# Side-chain replacements in a nanobody directed at sigma-24

A tryptophan on a helix, flanked by an arginine and a glutamate, marks the site considered here on RNA polymerase subunit sigma-24 from Thermotogae. The binder is a 113-residue nanobody. All structures and effects on binding described below are computed by prediction, and none is measured experimentally.

Target sequence: MNDSIWEIVFRVVEGRMLAPKQVHKLWAARERIEQHTESMIFSTSSIIYLQKDRIEPNEKITKDASAVRVLEIMDQAMESLTDEDRRAWGWRYSEGMTLEEVGQMITDAPRGCRDAVTFWRMKAKRKLDHVALVLARKMWRGA

Starting nanobody: DVQLQASGGGSVQAGGSLRLSCVASQNTGSIDFAGWYRQVPGSQRERVALIWKGRTVYAGSVEGRFTISRDNAKNSIYLQMNNLKPEDSAVYYCRADLGRDYWGQGTQVTVSS

This is the structural model for those sequences.
């Protein structure tokens, strides 16, 4: 398990505010967090230990509880977004769109733009960093 | 309840063209977000084309060959598919936002080499 992602997960569960970069990492890692939770939910303990690298039971219980809790907090924060913000975030993290593709969906390149790809990537990044900040604020108080 | 009806699929030789249609059974508003997806048996459904507020995004494998469009007066979404390749063979599904996210039941496209 990536120590960096679990530090972020624990920070959210503890009610601490995330930086925008940490919000991006959290959503990028959502599938990994879900897989860990699904493995634990379906466990008999022996099956889980045979299929994954062993971890200590107290650490495993703590990660499982935190994974369940952080996913609930993430979903609640998503529900509080405007429709436009939720759609852009979903394109990036649920549909797997690139920054260029997200940019193409949210704005037109200026007439005569010589580097439309760079323009769209910049617009997408600005939009998604704004949404990351909004999500950070919602998760900070959404328990 | 609202239903999306996909049609226009069929068999065609490589290099040929087809036009898929997707019609909403009820809709008093505009179709704002719509898309086409495709699925080959045994594989995950893949995104082909999306349209939102007049802007479009295409999968790299179809860009330049496929065009998504909509006609809100007819409650319809279209996919014009040109220069078809055997790799384009799949069941094509439409998706639309009609207050909620809805999916059509699909239409088969088969491209022969």
């Amino acid at each position: 398990m990536n120590d960096s992602i679990w530090e972020i997960v624990f920070r959210v569960v503890e009610g601490r505010m995330l930086a925008p970069k940490q919000v991006h990492k959290l959503w990028a890692a959502r599938e990994r967090i879900e897989q860990h939770t699904e493995s634990m939910i379906f466990s008999t303990s022996s099956i889980i230990y045979l299929q994954k690298d062993r971890i200590e039971p107290n650490e495993k219980i703590t990660k499982d509880a935190s994974a369940v809790r952080v996913l609930e907090i993430m979903d609640q924060a998503m529900e509080s977004l405007t429709d436009e913000d939720r759609r852009a975030w979903g394109w990036r993290y649920s549909e797997g769109m690139t920054l260029e593709e997200v940019g193409q969906m949210i704005t037109d390149a200026p007439r005569g733009c010589r580097d439309a790809v760079t323009f769209w990537r910049m617009k997408a990044k600005r939009k998604l960093d704004h949404v990351a900040l909004v999500l950070a604020r919602k998760m900070w108080r959404g328990a | 309840d609202v239903q999306l009806q996909a049609s226009g699929g069929g068999s065609v030789q490589a290099g040929g063209s087809l036009r898929l249609s997707c019609v909403a059974s009820q809709n008093t508003g505009s179709i704002d977000f719509a898309g086409w997806y495709r699925q080959v048996p045994g594989s995950q459904r893949e995104r082909v084309a999306l349209i939102w507020k007049g802007r479009t995004v295409y999968a790299g494998s179809v860009e330049g060959r496929f065009t998504i469009s909509r006609d809100n007066a007819k409650n319809s979404i279209y996919l014009q598919m040109n220069n078809l390749k055997p790799e384009d063979s799949a069941v094509y599904y439409c998706r639309a936002d009609l207050g909620r996210d809805y999916w059509g039941q699909g239409t088969q496209v088969t491209v022969s080499s």

Numbering is sequential along each chain and follows no antibody scheme. In the starting model, binder Phe33 and Trp52 lie against target Arg87 and Trp91, while binder Tyr37, Arg47 and Arg95 converge on target Glu95. The binder's CDR2 also covers the target stretch from Met97 to Asp108. Each step modifies the current lead, the best design so far, and is compared with it.

## Step 1: Leu50→Met and Trp52→Phe

Together, Leu50→Met and Trp52→Phe make predicted binding much weaker. In the starting binder's CDR2, Leu50 rests on target Met97, and Trp52 spans target Glu84, Arg87, Trp91 and Met105. The variant has no reliable docked position, so its contacts cannot be read. A more flexible chain at 50 or a smaller ring at 52 could be responsible.

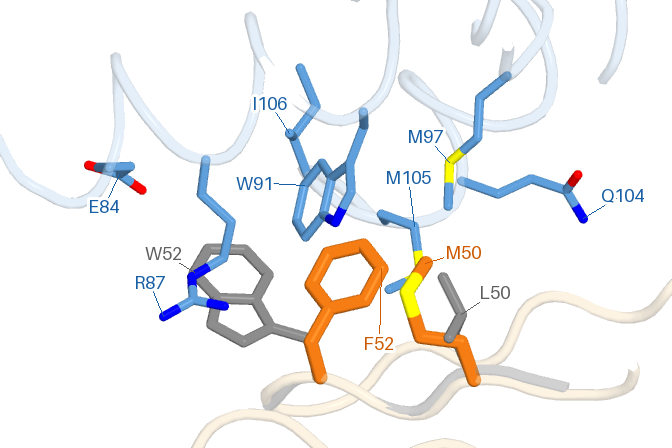
Leu50→Met and Trp52→Phe overlaid on the earlier pose near target Arg87, Trp91, Met97 and Met105, with old side chains gray, new ones orange and target residues blue. Throughout, dashed lines are the polar contacts of just the one model drawn; some don't hold up in repeat predictions, and the text doesn't count them.

## Step 2: Leu50→Ile and Arg95→Phe

The Leu50→Ile, Arg95→Phe variant is predicted to be far less able to bind, and its placement is uncertain. Binder Arg95, in CDR3, forms a salt bridge with target Glu95 that phenylalanine cannot make. Isoleucine also shifts the branch point of the side chain facing target Met97, so the lost charge is only one possible cause.

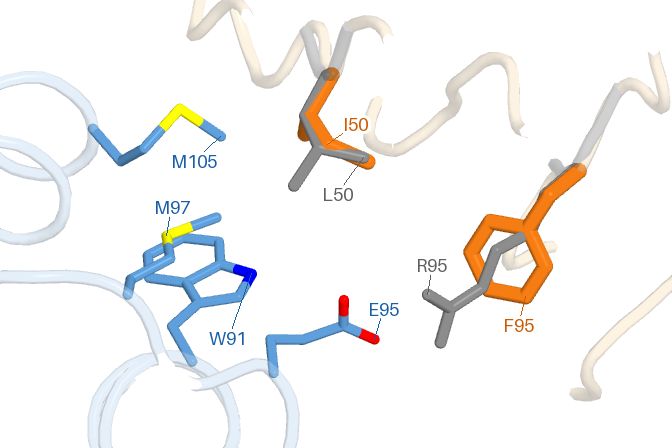
Leu50→Ile and Arg95→Phe superimposed on the earlier pose, with target Trp91, Glu95 and Met97.

## Step 3: Trp52→Phe

With Trp52→Phe introduced alone, computed affinity falls sharply and no convincing complex forms. This replacement would therefore suffice to explain step 1. Phenylalanine remains aromatic but probably cannot cover the surface that the larger indole reaches, from target Glu84 and Arg87 across to Trp91 and Met105.

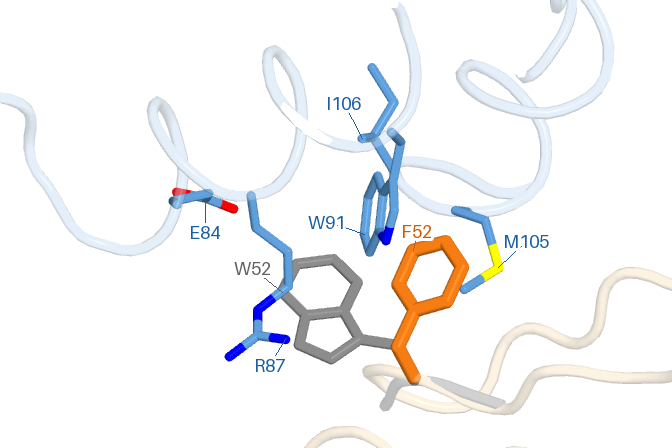
Trp52→Phe on the earlier pose, among target Glu84, Arg87, Trp91 and Met105.

## Step 4: Phe33→Trp

The predicted effect of Phe33→Trp is a large reduction in target engagement. Binder Phe33, in CDR1, lies against target Arg87 and Trp91, whereas the variant cannot be placed with confidence. The larger ring may fit poorly among the neighboring side chains of this particular design.

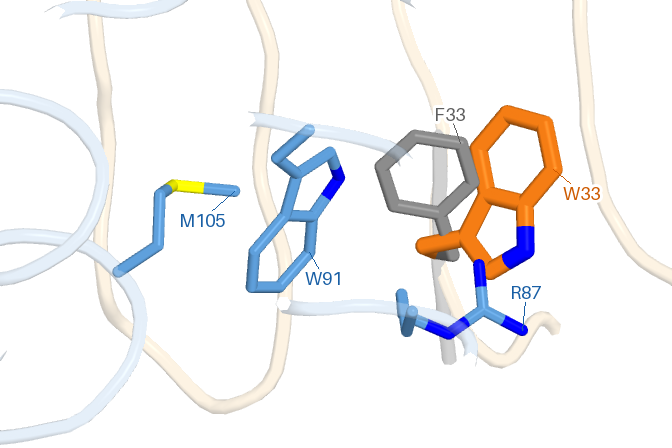
Phe33→Trp laid onto the earlier pose beside target Arg87 and Trp91.

## Step 5: Phe33→Met and Arg55→Trp

Phe33→Met with Arg55→Trp greatly weakens modelled binding, leaving no dependable pose. In the current lead, Arg55 of CDR2 runs along target Met105, Ile106 and Thr107 and pairs with Asp108. Tryptophan offers bulk without that charge, and methionine removes the ring facing target Trp91. Their effects cannot be separated.

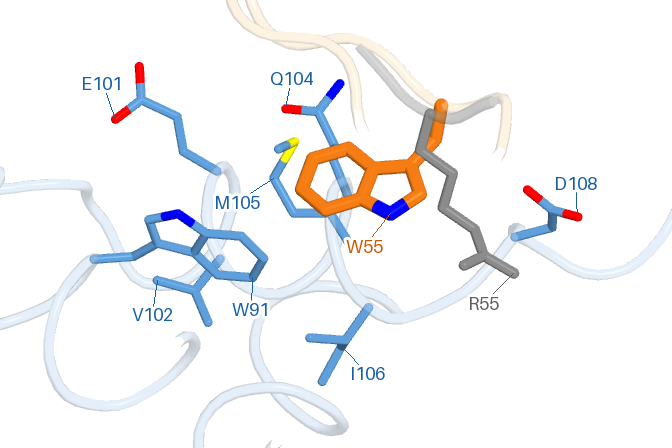
Arg55→Trp overlaid on the earlier pose near target Met105, Ile106 and Asp108.

## Step 6: Val57→Ala

Val57→Ala is expected to leave the binder much less able to bind the target. This CDR2 valine sits against target Glu101, Gln104 and Met105, and the alanine variant finds no well-defined position. The valine's methyl groups probably fill space against this helix that alanine leaves empty.

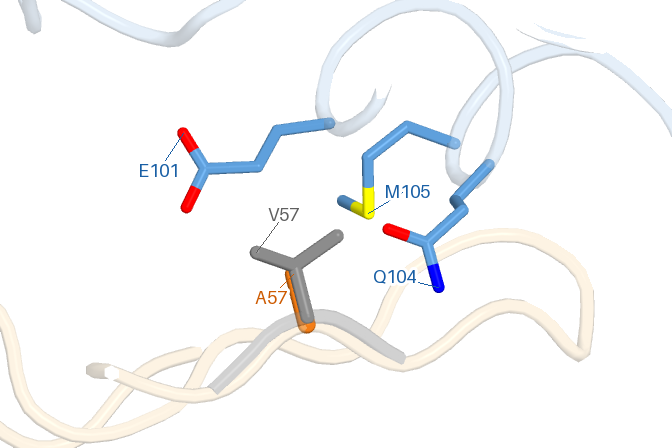
Val57→Ala on the earlier pose, facing target Glu101, Gln104 and Met105.

## Step 7: Phe33→Leu and Thr56→Val

With Phe33→Leu and Thr56→Val introduced, predicted affinity rises, and the variant becomes the current lead. Binder Leu33 keeps the contact with target Arg87 but gives up the one with Trp91. Binder Val56, in CDR2, only grazes target Gln104 and Met105, as threonine does. These contacts do not explain the gain, and neither replacement can be credited individually.

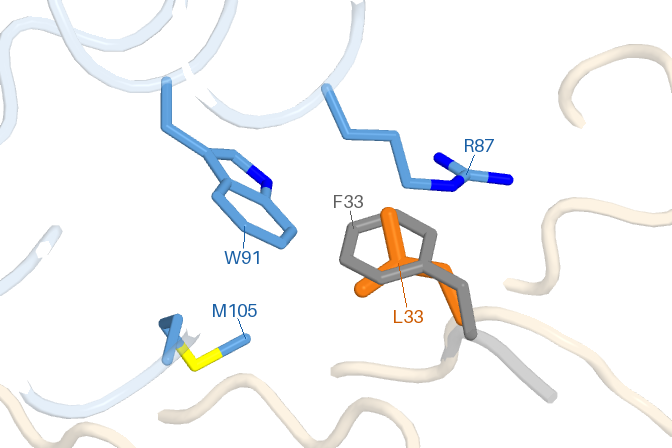
Phe33→Leu with target Arg87, Trp91 and Met105.

## Step 8: Asp32→Asn and Leu33→Tyr

Predicted engagement with Asp32→Asn and Leu33→Tyr is comparable to that of the current lead, which is retained. In CDR1, the neutral Asn32 loses the salt bridge that aspartate makes with target Arg87. Tyr33 still touches Arg87 and adds packing and a hydrogen bond to target Trp91, while framework Tyr37 now packs against target Glu95. The gains and the loss may roughly cancel.

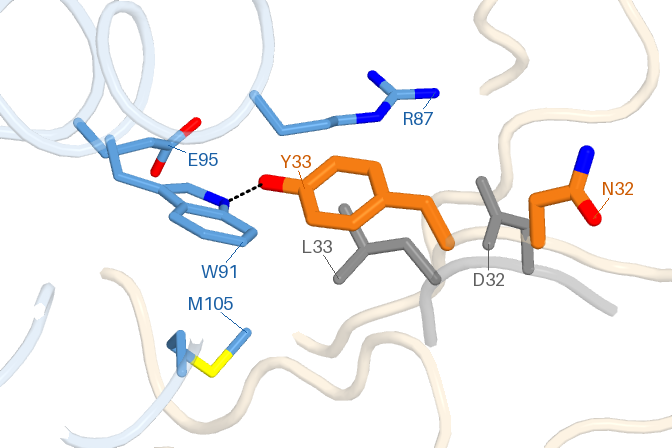
Leu33→Tyr and Asp32→Asn near target Arg87, Trp91 and Glu95.

## Step 9: Trp52→Phe and Lys53→Arg

Trp52→Phe with Lys53→Arg makes computed binding far weaker, and the docking becomes unreliable. Lys53 in the current lead's CDR2 forms a salt bridge with target Glu84, which arginine could in principle preserve. Given step 3, the smaller ring at binder position 52 is the likelier cause.

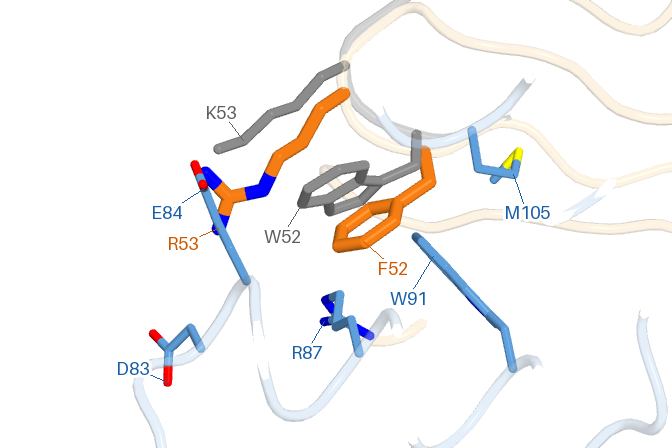
Trp52→Phe and Lys53→Arg superimposed on the earlier pose, with target Glu84, Arg87 and Trp91.

## Step 10: Leu33→Glu and Trp52→Lys

The Leu33→Glu, Trp52→Lys variant is predicted to bind much less well. The binder residues replaced both pack against target Arg87, and Trp52 also covers target Glu84, Trp91 and Met105. Although the new charges could in principle pair with Arg87 and Glu84, no credible pose emerges. This patch appears to need nonpolar coverage that these charged chains do not supply.

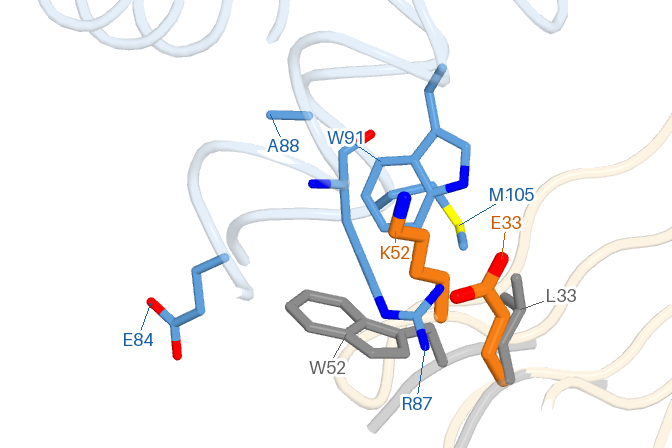
Trp52→Lys and Leu33→Glu on the earlier pose beside target Glu84, Arg87, Trp91 and Met105.

## Step 11: Asp32→Phe and Arg55→His

With Asp32→Phe and Arg55→His introduced, modelled affinity drops steeply and the binder's position is unresolved. Phenylalanine cannot keep the salt bridge to target Arg87. Histidine, short and mostly neutral, is unlikely to reproduce the arginine's salt bridge to target Asp108 or its hydrogen bond to the backbone of target Ile106. Step 8 tolerates an uncharged residue at 32, which casts some suspicion on His55, although the bulk of Phe32 may also matter.

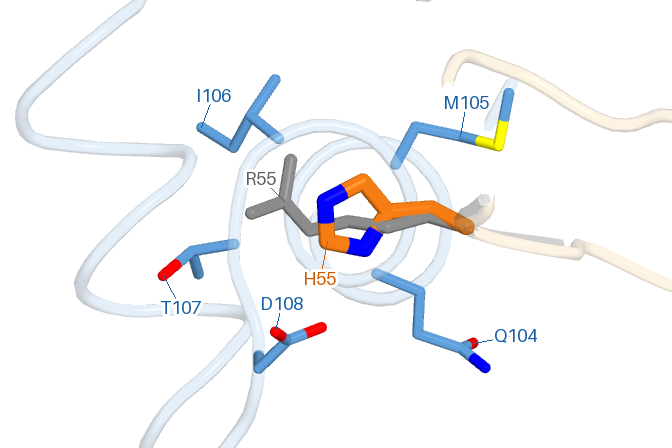
Arg55→His overlaid on the earlier pose along target Gln104 to Asp108.

## Step 12: Leu33→Trp and Arg95→Lys

Leu33→Trp with Arg95→Lys improves predicted engagement, and both pass into the current lead. Binder Trp33 extends from target Arg87 to Trp91 and Glu95, and binder Lys95 preserves the salt bridge to Glu95. Binder Leu50 gains contact with target Trp91, and Arg55 gains a hydrogen bond to the backbone of target Met105.

In exchange, binder Arg47 leaves target Met97, Lys53 loses its salt bridge to target Glu84, and Arg55 stops packing against target Ile106. Binder Asp101 also ends up near the like-charged target Glu95. The contrast with step 4 suggests that Trp33 depends on its surroundings, with the slimmer lysine perhaps making room for it.

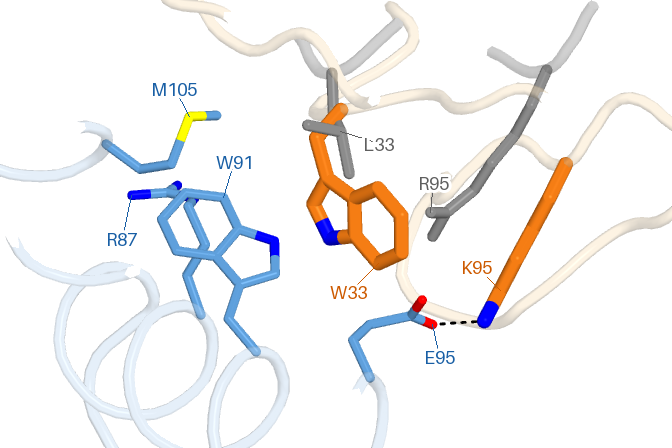
Leu33→Trp and Arg95→Lys with target Arg87, Trp91 and Glu95.

## Step 13: Leu50→His and Arg55→Tyr

Leu50→His and Arg55→Tyr together weaken predicted binding greatly, and no trustworthy complex results. Binder Leu50 now lies among target Trp91, Met97 and Met105, a nonpolar setting that probably suits histidine poorly. Tyrosine at 55 cannot form the salt bridge to target Asp108. Either change could account for the loss.

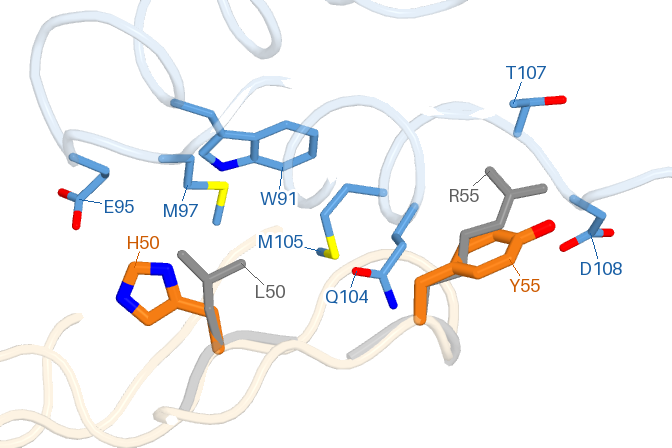
Arg55→Tyr and Leu50→His laid onto the earlier pose near target Trp91, Met97, Met105 and Asp108.

## Step 14: Val56→Thr

The Val56→Thr variant is expected to be about as able to bind as the current lead, which keeps its valine. These similarly shaped side chains both just brush target Met105. The variant also differs from that of step 4 only in having Lys95, so in the presence of Trp33 the predictions clearly prefer lysine to arginine at binder position 95.

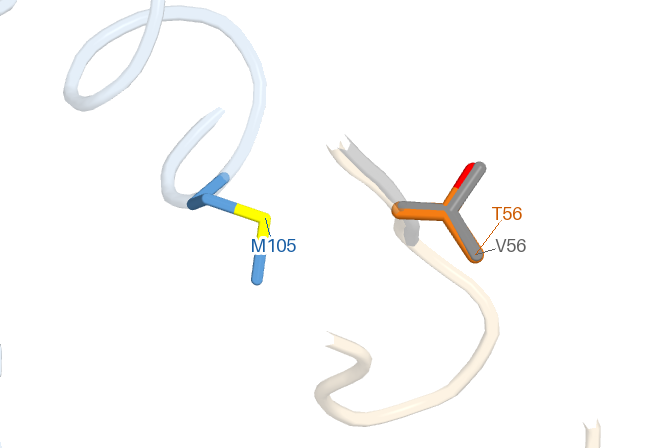
Val56→Thr beside target Met105.

## Step 15: Trp52→Phe and Lys53→Arg

With Trp52→Phe and Lys53→Arg introduced into the present background, computed affinity falls markedly and the pose is again uncertain. Binder Lys53 has no stable target contact here, whereas Trp52 still covers target Arg87, Trp91 and Met105. The indole at 33 evidently does not make up for the change, most plausibly the loss of the indole at 52.

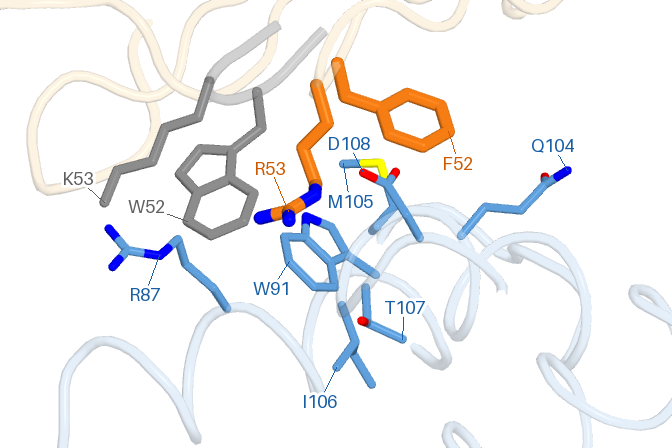
Trp52→Phe and Lys53→Arg, with target Arg87, Trp91 and Met105 among the residues drawn.

## Step 16: Asp101→Ser

The predicted effect of Asp101→Ser is improved engagement, and the variant becomes the current lead. Binder Asp101, in CDR3, places a negative charge close to target Glu95. Serine is neutral and makes no persistent contact with the target, so the benefit probably comes from relieving repulsion.

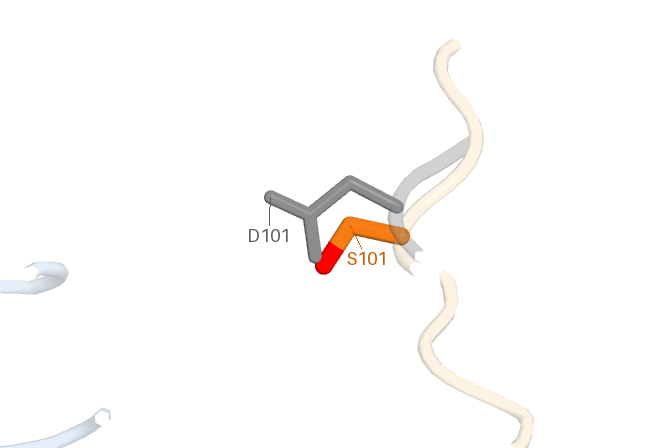
Asp101→Ser, with no target residue close enough to be drawn.

## Step 17: Val56→Leu

Val56→Leu makes predicted binding weaker and is not adopted. Leucine, like valine, has only marginal contact with target Met105, but framework Arg47 loses its salt bridge to target Glu95. The larger side chain may shift the binder's seating, though the local contacts do not show how.

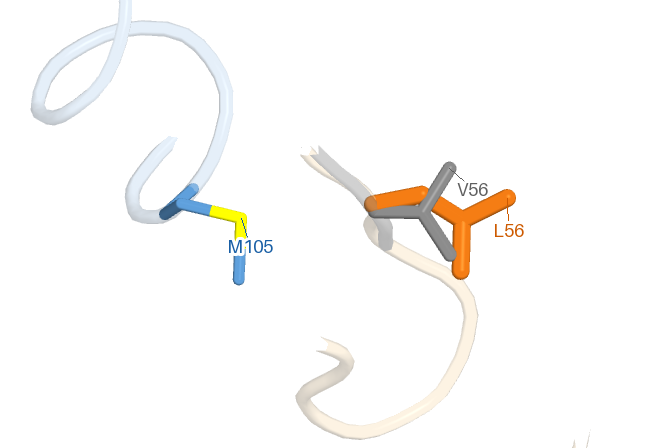
Val56→Leu next to target Met105.

## The resulting design

The best design is that of step 16, carrying Phe33→Trp, Thr56→Val, Arg95→Lys and Asp101→Ser relative to the start. It has a confidently modelled interface and is predicted to bind far better than the starting nanobody.

Final sequence: DVQLQASGGGSVQAGGSLRLSCVASQNTGSIDWAGWYRQVPGSQRERVALIWKGRVVYAGSVEGRFTISRDNAKNSIYLQMNNLKPEDSAVYYCKADLGRSYWGQGTQVTVSS

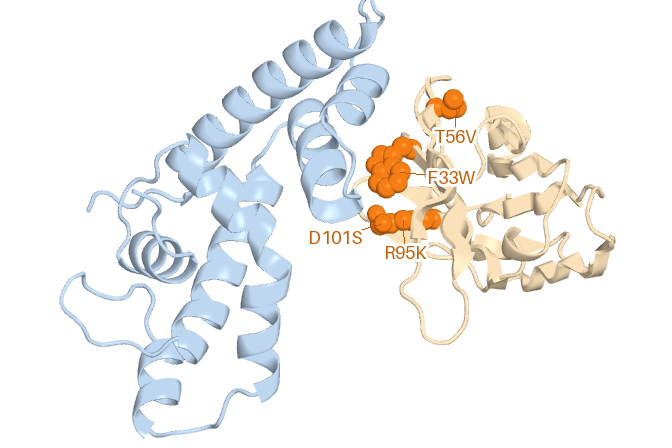
The whole final complex, with the target pale blue, the binder pale orange and the side chains that differ from the start as orange spheres.

## What the predictions favor at this site

The predictions favor broad nonpolar coverage of target Trp91, Arg87, Met97 and Met105. Binder Trp52 is central, since every variant lacking it fares far worse. Position 33 accepts several residues depending on context, with tryptophan favored alongside Lys95 but not Arg95. Leu50 covers target Trp91 and Met97, and Val57 provides bulk against target Glu101 and Met105 that alanine lacks.

Around this core, the predictions favor complementary charges. Target Glu95 receives salt bridges from binder Arg47 and Lys95 and a hydrogen bond from Tyr37, and Arg47 also pairs with target Glu101. Binder Asp32 pairs with target Arg87, while Arg55 reaches target Asp108 and the backbone of Met105 and Ile106. Leu50 and Arg55 appear worth keeping, although each is only ever replaced together with another residue.

The changes to avoid are shrinking the binder side chains at 52 or 57, putting charges at 33 and 52 together, and leaving an acidic residue at 101 near target Glu95. At the peripheral binder position 56, compact valine or threonine is preferred to leucine.